A binder for this site on the YD repeat-containing protein from Lysobacter has to deal with two kinds of chemistry at once. A greasy helix near the target's N-terminus lies beside a surface of acids, arginines and exposed backbone, where burying a polar group means replacing the water it loses.

Target sequence: MHRIANFALSFTLVLAAAPSLAANAPAAAARSAVETVGVYSNVRVSGGEDPHAEGYDVELYRENGVVFGLFYSSQGMVGDTPRGRLQEVRYDAATGRLSFRAKLTIGQEFSKDSGPDGRPSRDLFEFDGTLGAKTLSGALLHRSGYAPGEAGERQMVTLKRDAQRSRDAGELAPASRAQWLAEPVPNGPQW

The starting design is a 65-residue minibinder with two helices: EEEEEEEEKEELKELIIELMNMYRYAQKLLEKNNRSPDPDPEIAKKLKELIEFLKMKIKEAFKQL

Computed backbone of the complex, before any changes:
């Protein structure tokens, strides 16, 4: 099959530009108190009748023992991936226990309360697990913000630290948590 | 024959993941340039073109699955 080779050739041309653009970025990271913990992911691509990407990413930073970052939900083909800031973060450095919540808007929902055009979803994710050097694993609960009393869907997840994406995150890391909180979150929650 | 087709599809899935990683990285570069005290419009233009190119290639790759 030669289709993969054609994608590889196109990919090579695109890659040649990216490193030089990163080198022109401001050098704020050289003086940053922020440590990049890493990017952890279980995103997979499936084929068959409905090819799609599916999974989660967690991008983690630390400043003075305070953990912060972003949660991403990949569902479907590429586009602007929904994401949200980690909230109510609790981290125990001695055990690696990590818990957080994240609000996202992944898509539309349709119900008797939404009307015929639907309404933006209110996706509430809650994670409780263990942050290690190579993995982030634990329970992930997905609930609707429209129905906070309902149990939602619980799954056990294991996200692997991605070395290249962690280096990329480090190159673009915020100078401080304060700066990071002040920045807009593209494709963030609509709730 | 079936083993070769499955290997090619697995390679394509890996390519899609790499393209998606590049797409995310390009978006972050664009955001960082736009937040800079002196944003460079030529860099922004090139990054927007790269982002659109990556979107197209990812969609094409999914259609091959």

All structures and outcomes here are computed predictions, not bench measurements. Each design is compared with its parent, the best design up to that point.

The first design makes M22->G and Y25->A in helix 1. Binder M22 rests against target F11, V14 and L15, while Y25 touches target A18, D168 and L172 and hydrogen-bonds to E171. The pair is expected to weaken binding greatly. G22 only grazes F11 and V14, and A25 hardly reaches D168. Lost nonpolar surface and glycine's poor helix propensity are both plausible causes, though the two changes can't be separated.

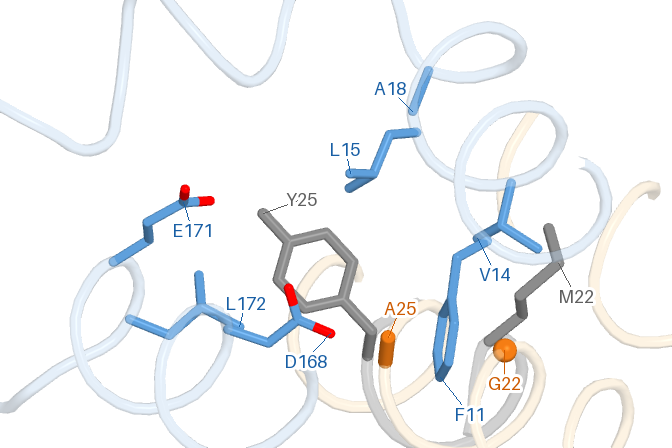
M22->G and Y25->A near target F11, V14, D168 and L172, with old side chains gray, new ones orange and target residues blue. Throughout, dashed lines are the polar contacts of just the one model drawn; the description keeps to bonds found in a majority of the models.

M22->Q alone puts an amide in place of the methionine lying against target F11, V14 and L15. Given this change, the design is expected to roughly equal its parent in binding. Q22 keeps only the F11 contact, which suggests that methionine's wider reach is dispensable. The parent keeps M22.

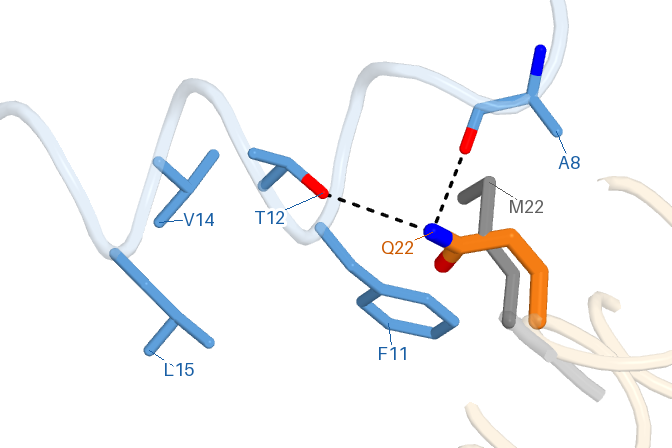
M22->Q beside target F11, V14 and L15.

E8->R reverses the charge of a binder residue that touches target M1 and hydrogen-bonds to its backbone. When it is introduced, predicted binding holds steady. R8 finds no lasting partner, so this contact at the tip of the target chain probably contributes little. The change is not kept.

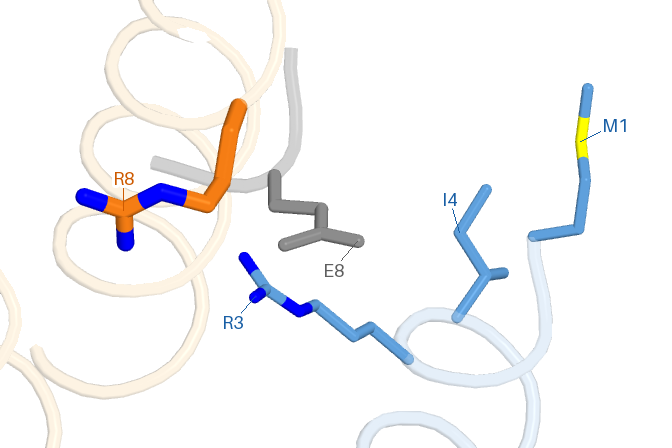
E8->R near target M1, R3 and I4.

Next come R24->Q and Y25->F. Binder R24 forms a salt bridge with target D57 but also sits near target R165, and Y25 offers its hydrogen bond to target E171. With both changes, the complex is predicted to be more stable, and this design becomes the parent. Q24 hydrogen-bonds to R165, while F25 stays against target D168 and L172. Turning a repulsion into a hydrogen bond is an appealing explanation, but this design alone can't assign the credit.

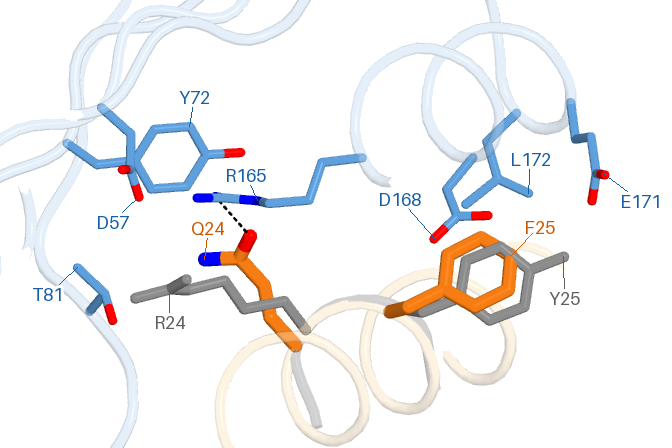
R24->Q and Y25->F among target D57, R165, D168, E171 and L172.

M20->W enlarges a binder residue touching target A53, and F25->V shrinks the one against target D168 and L172. Together they are expected to weaken binding sharply. W20 adds target M77 and V78, but V25 loses L172, the binder shifts, and its hydrogen bonds to target D80 and Y72 disappear. Tryptophan may wedge the helix out of place, or the short, branched valine may be a poor substitute for a ring.

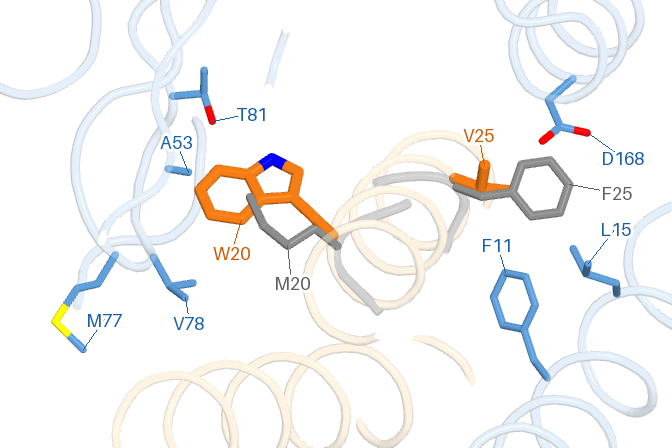
M20->W and F25->V near target A53, M77, V78 and D168, with the old binder overlaid on the new pose.

N21->F replaces a small polar binder residue lying against target R165. The resulting design is expected to fall short of its parent in binding. F21 actually touches more of the target, spanning Q164, R165 and D168. All are polar, however, and the ring may shield them from water without offering hydrogen bonds in return.

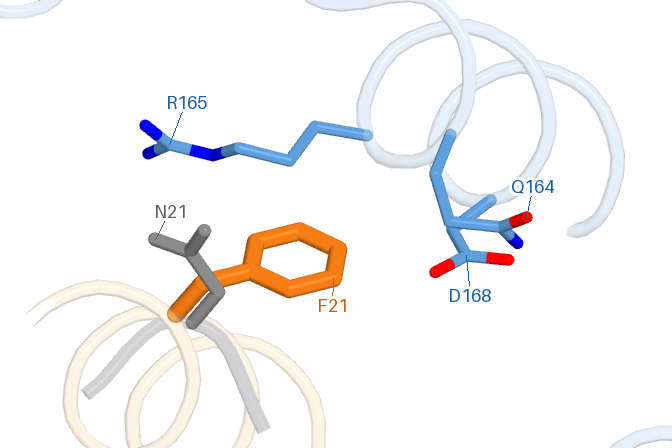
N21->F against target Q164, R165 and D168, with the old binder overlaid on the new pose.

In helix 2, K59->L comes with F62->Y. Binder K59 touches target V78, and F62 sits among target V45, P51, H52 and M77. When both enter the parent, predicted binding improves, so they are carried forward. L59 contacts M77 and V78. Y62 keeps P51, H52 and M77 and adds hydrogen bonds to the backbone of target A53 and M77. The hydroxyl plausibly satisfies backbone groups while leucine suits its nonpolar neighbors, though neither change is tested alone.

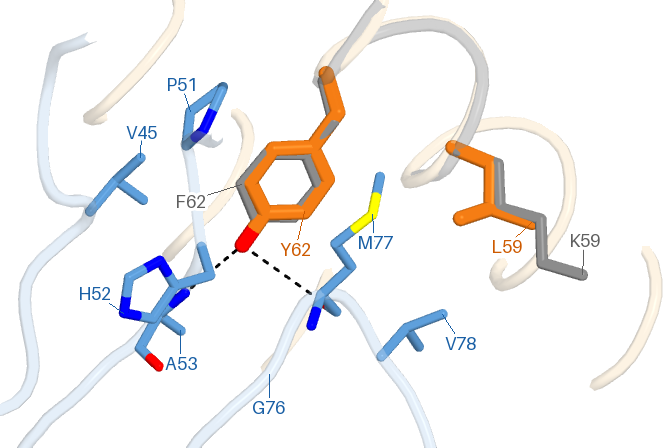
K59->L and F62->Y near target P51, H52, A53, M77 and V78, with the old binder overlaid on the new pose.

L47->K puts a charge where the binder's leucine meets target L21. The modelled complex is about as stable as before. K47 just brushes target L21 and N24, the binder shifts, and contacts from M22 and L50 to the target's greasy helix drop away. The contacts don't explain why this costs so little. L47 stays.

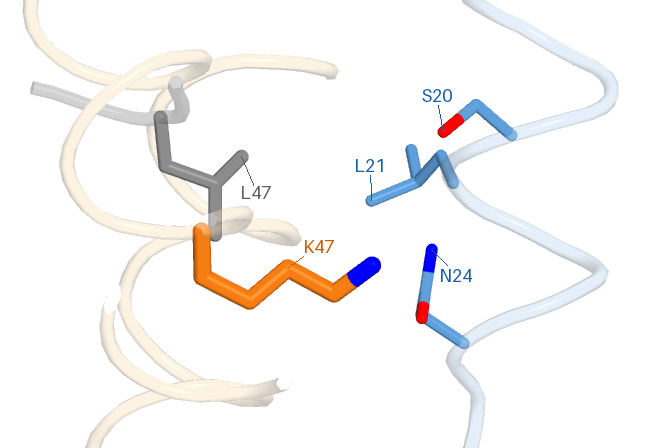
L47->K near target S20, L21 and N24.

Q64->E alters a residue at the end of helix 2 that only skims target R3. It is expected to leave binding as is. E64 makes no persistent contact despite the nearby opposite charge, perhaps because both side chains remain mobile in water. The parent is unchanged.

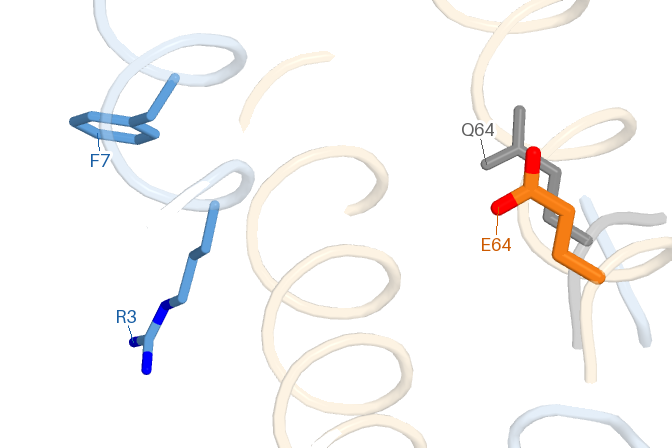
Q64->E near target R3 and F7.

E31->Y replaces a binder glutamate that pairs with target R83 and touches P186. This design is expected to match its parent in binding. Y31 keeps P186 and hydrogen-bonds to the backbone of target P184, so one polar interaction may simply stand in for another. E31 is retained.

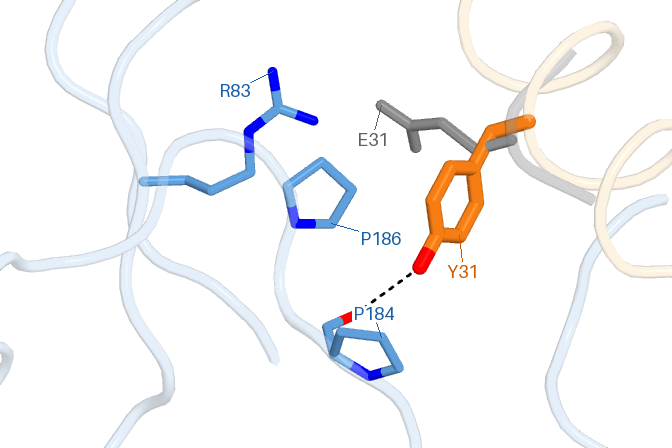
E31->Y beside target R83, P184 and P186.

N21->D and L59->Y change the binder's contact with target R165 and its contact with target M77 and V78, respectively. When they are introduced, predicted binding declines steeply. D21 gains a salt bridge to R165 but also lies close to target D162. Y59 loses V78, and the binder moves, shedding contacts with target F7, V14 and L21. Repulsion between the acids, the bulk of tyrosine, or both could be responsible.

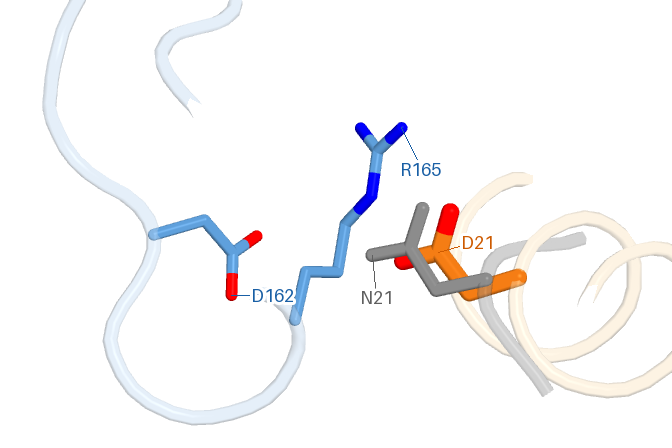
N21->D near target D162 and R165.

K28->R modifies a binder lysine that forms a salt bridge with target E59, hydrogen-bonds to Y72 and touches L172. With arginine there, the complex is predicted to be more stable, making this the new parent. R28 keeps those interactions despite approaching target R83, and nearby binder K32 trades its L172 contact for a hydrogen bond to the target's E171 backbone. The longer reach and broad guanidinium group probably serve E59 and Y72 with better geometry.

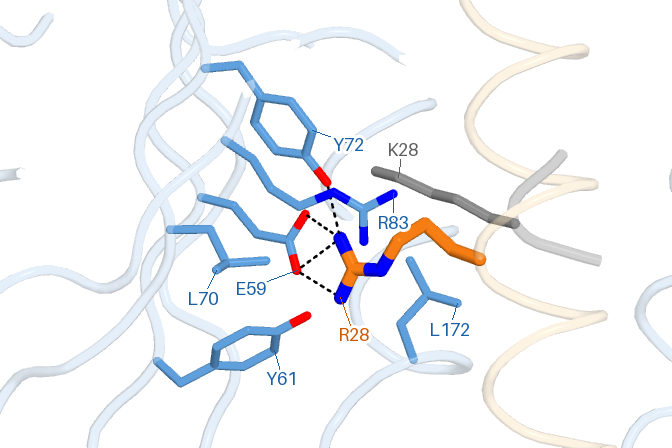
K28->R among target E59, Y72, R83 and L172.

Y23->W changes the binder ring over target V78 and G79, while R28->I replaces the arginine engaging target E59, Y72 and L172. The combination is expected to weaken binding severely. W23 keeps the same neighbors, whereas I28 loses the salt bridge and hydrogen bond and scarcely reaches Y72 and L172. That points toward position 28, without excluding a cost from tryptophan.

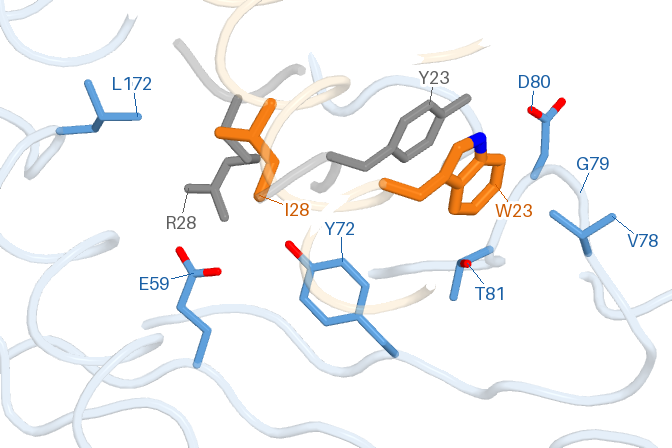
Y23->W and R28->I near target E59, Y72, V78, G79 and L172.

F25->Y restores the hydroxyl on the binder ring that now touches target D168, E171 and L172. Given this change, the design is expected to bind about as well as its parent, which keeps F25. Y25 contacts target A22, D168 and L172. Either ring seems to serve, hinting that the earlier paired gain owes more to R24->Q, although the background has since changed.

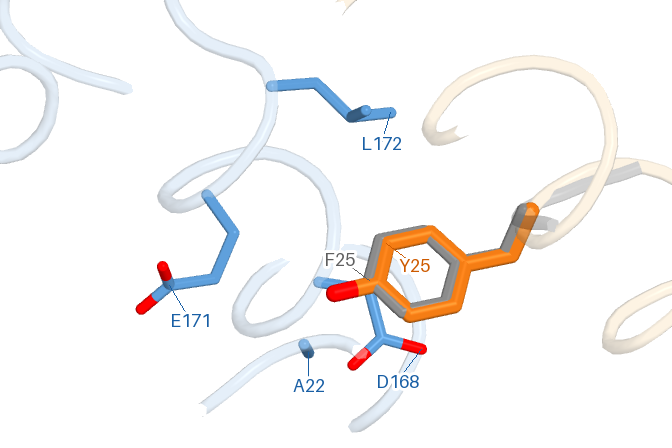
F25->Y beside target A22, D168, E171 and L172.

Q27->K is paired with I51->M. Binder Q27 hydrogen-bonds to target D80, and I51 has no regular contact with the target. With both in place, predicted binding is essentially unchanged, and neither is kept. K27 forms a salt bridge with D80 but sits near target R83, and binder Q24 loses its hydrogen bond to target R165, so gains and losses may cancel. M51 remains off the interface.

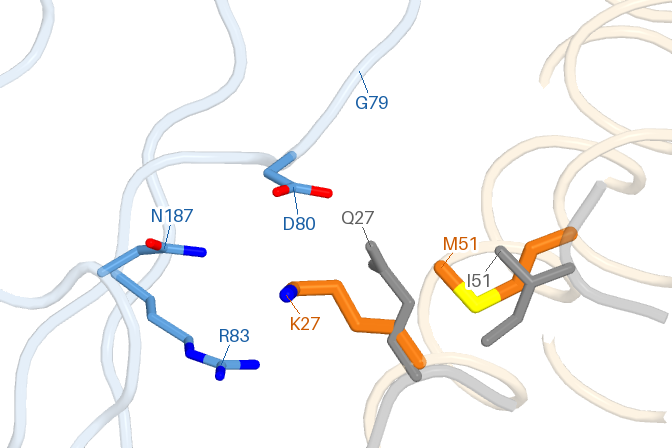
Q27->K and I51->M, with target G79, D80 and R83.

E60->S shortens a helix 2 residue that has no consistent target partner in the parent. The complex is predicted to remain about as stable. S60 has no partner either, which probably explains the indifference, and E60 stays.

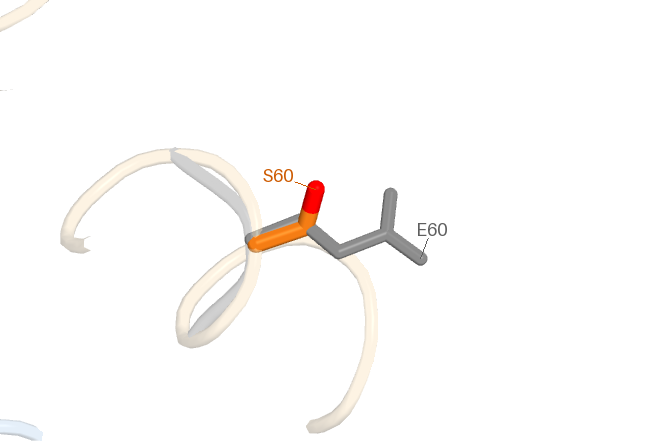
E60->S with the old binder overlaid on the new pose and no target residue close enough to draw.

R28->Y and K32->I replace the binder arginine at target E59 and Y72 and the lysine bonded to the target's E171 backbone. These changes are expected to weaken binding drastically. The binder can no longer be placed reliably, so there are no new contacts to interpret. Removing two positive side chains beside an acidic patch is a plausible cause, but their shares are unknown.

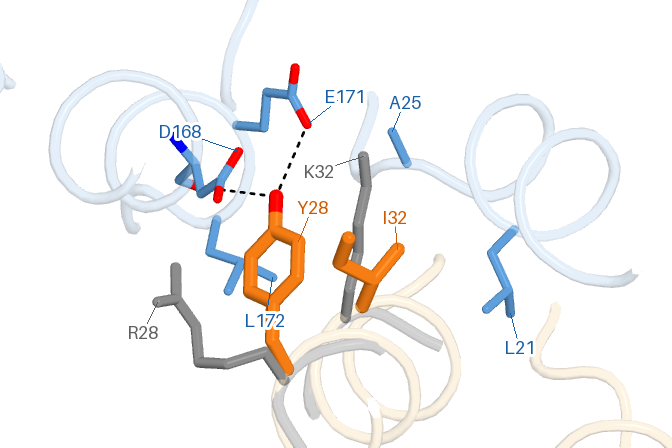
R28->Y and K32->I with target L21, D168, E171 and L172, and the old binder overlaid on the new pose.

The best design overall carries R24->Q, Y25->F, K28->R, K59->L and F62->Y. It is predicted to bind far better than the start, with a confidently modelled interface.

Final sequence: EEEEEEEEKEELKELIIELMNMYQFAQRLLEKNNRSPDPDPEIAKKLKELIEFLKMKILEAYKQL

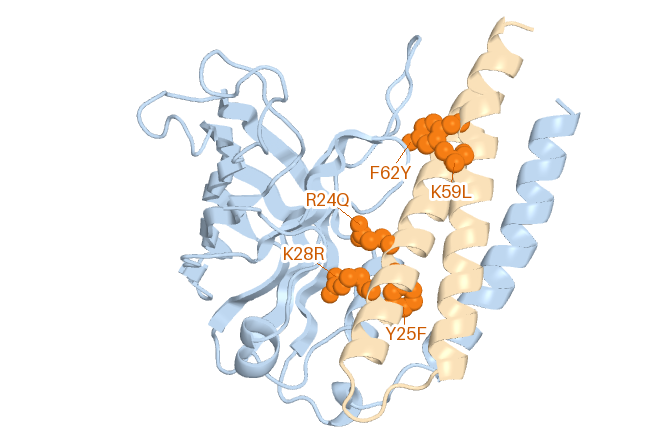
The final complex, with the target pale blue, the binder pale orange and side chains that differ from the start as orange spheres.

For this target, the predictions favor a helix 1 with carefully matched polar groups: arginine at 28 for target E59 and Y72, and neutral amides at 21 and 24 for target R165. Binder position 25 does well with phenylalanine or tyrosine against target D168 and L172, while 22 accepts methionine or glutamine beside target F11. On helix 2, they favor tyrosine at 62, bonded to the backbone of target A53 and M77, together with leucine at 59 against target V78. Binder positions 8, 27, 31, 47, 51, 60 and 64 tolerate the substitutions tried.

The predictions disfavor phenylalanine at 21. On the less certain evidence of paired changes, they also argue against small residues at 22 and 25, uncharged replacements at 28 and 32, aspartate at 21, and large rings at 20 and 59. Because the target's acids and arginines lie so close together, check any new salt bridge for a like charge next door.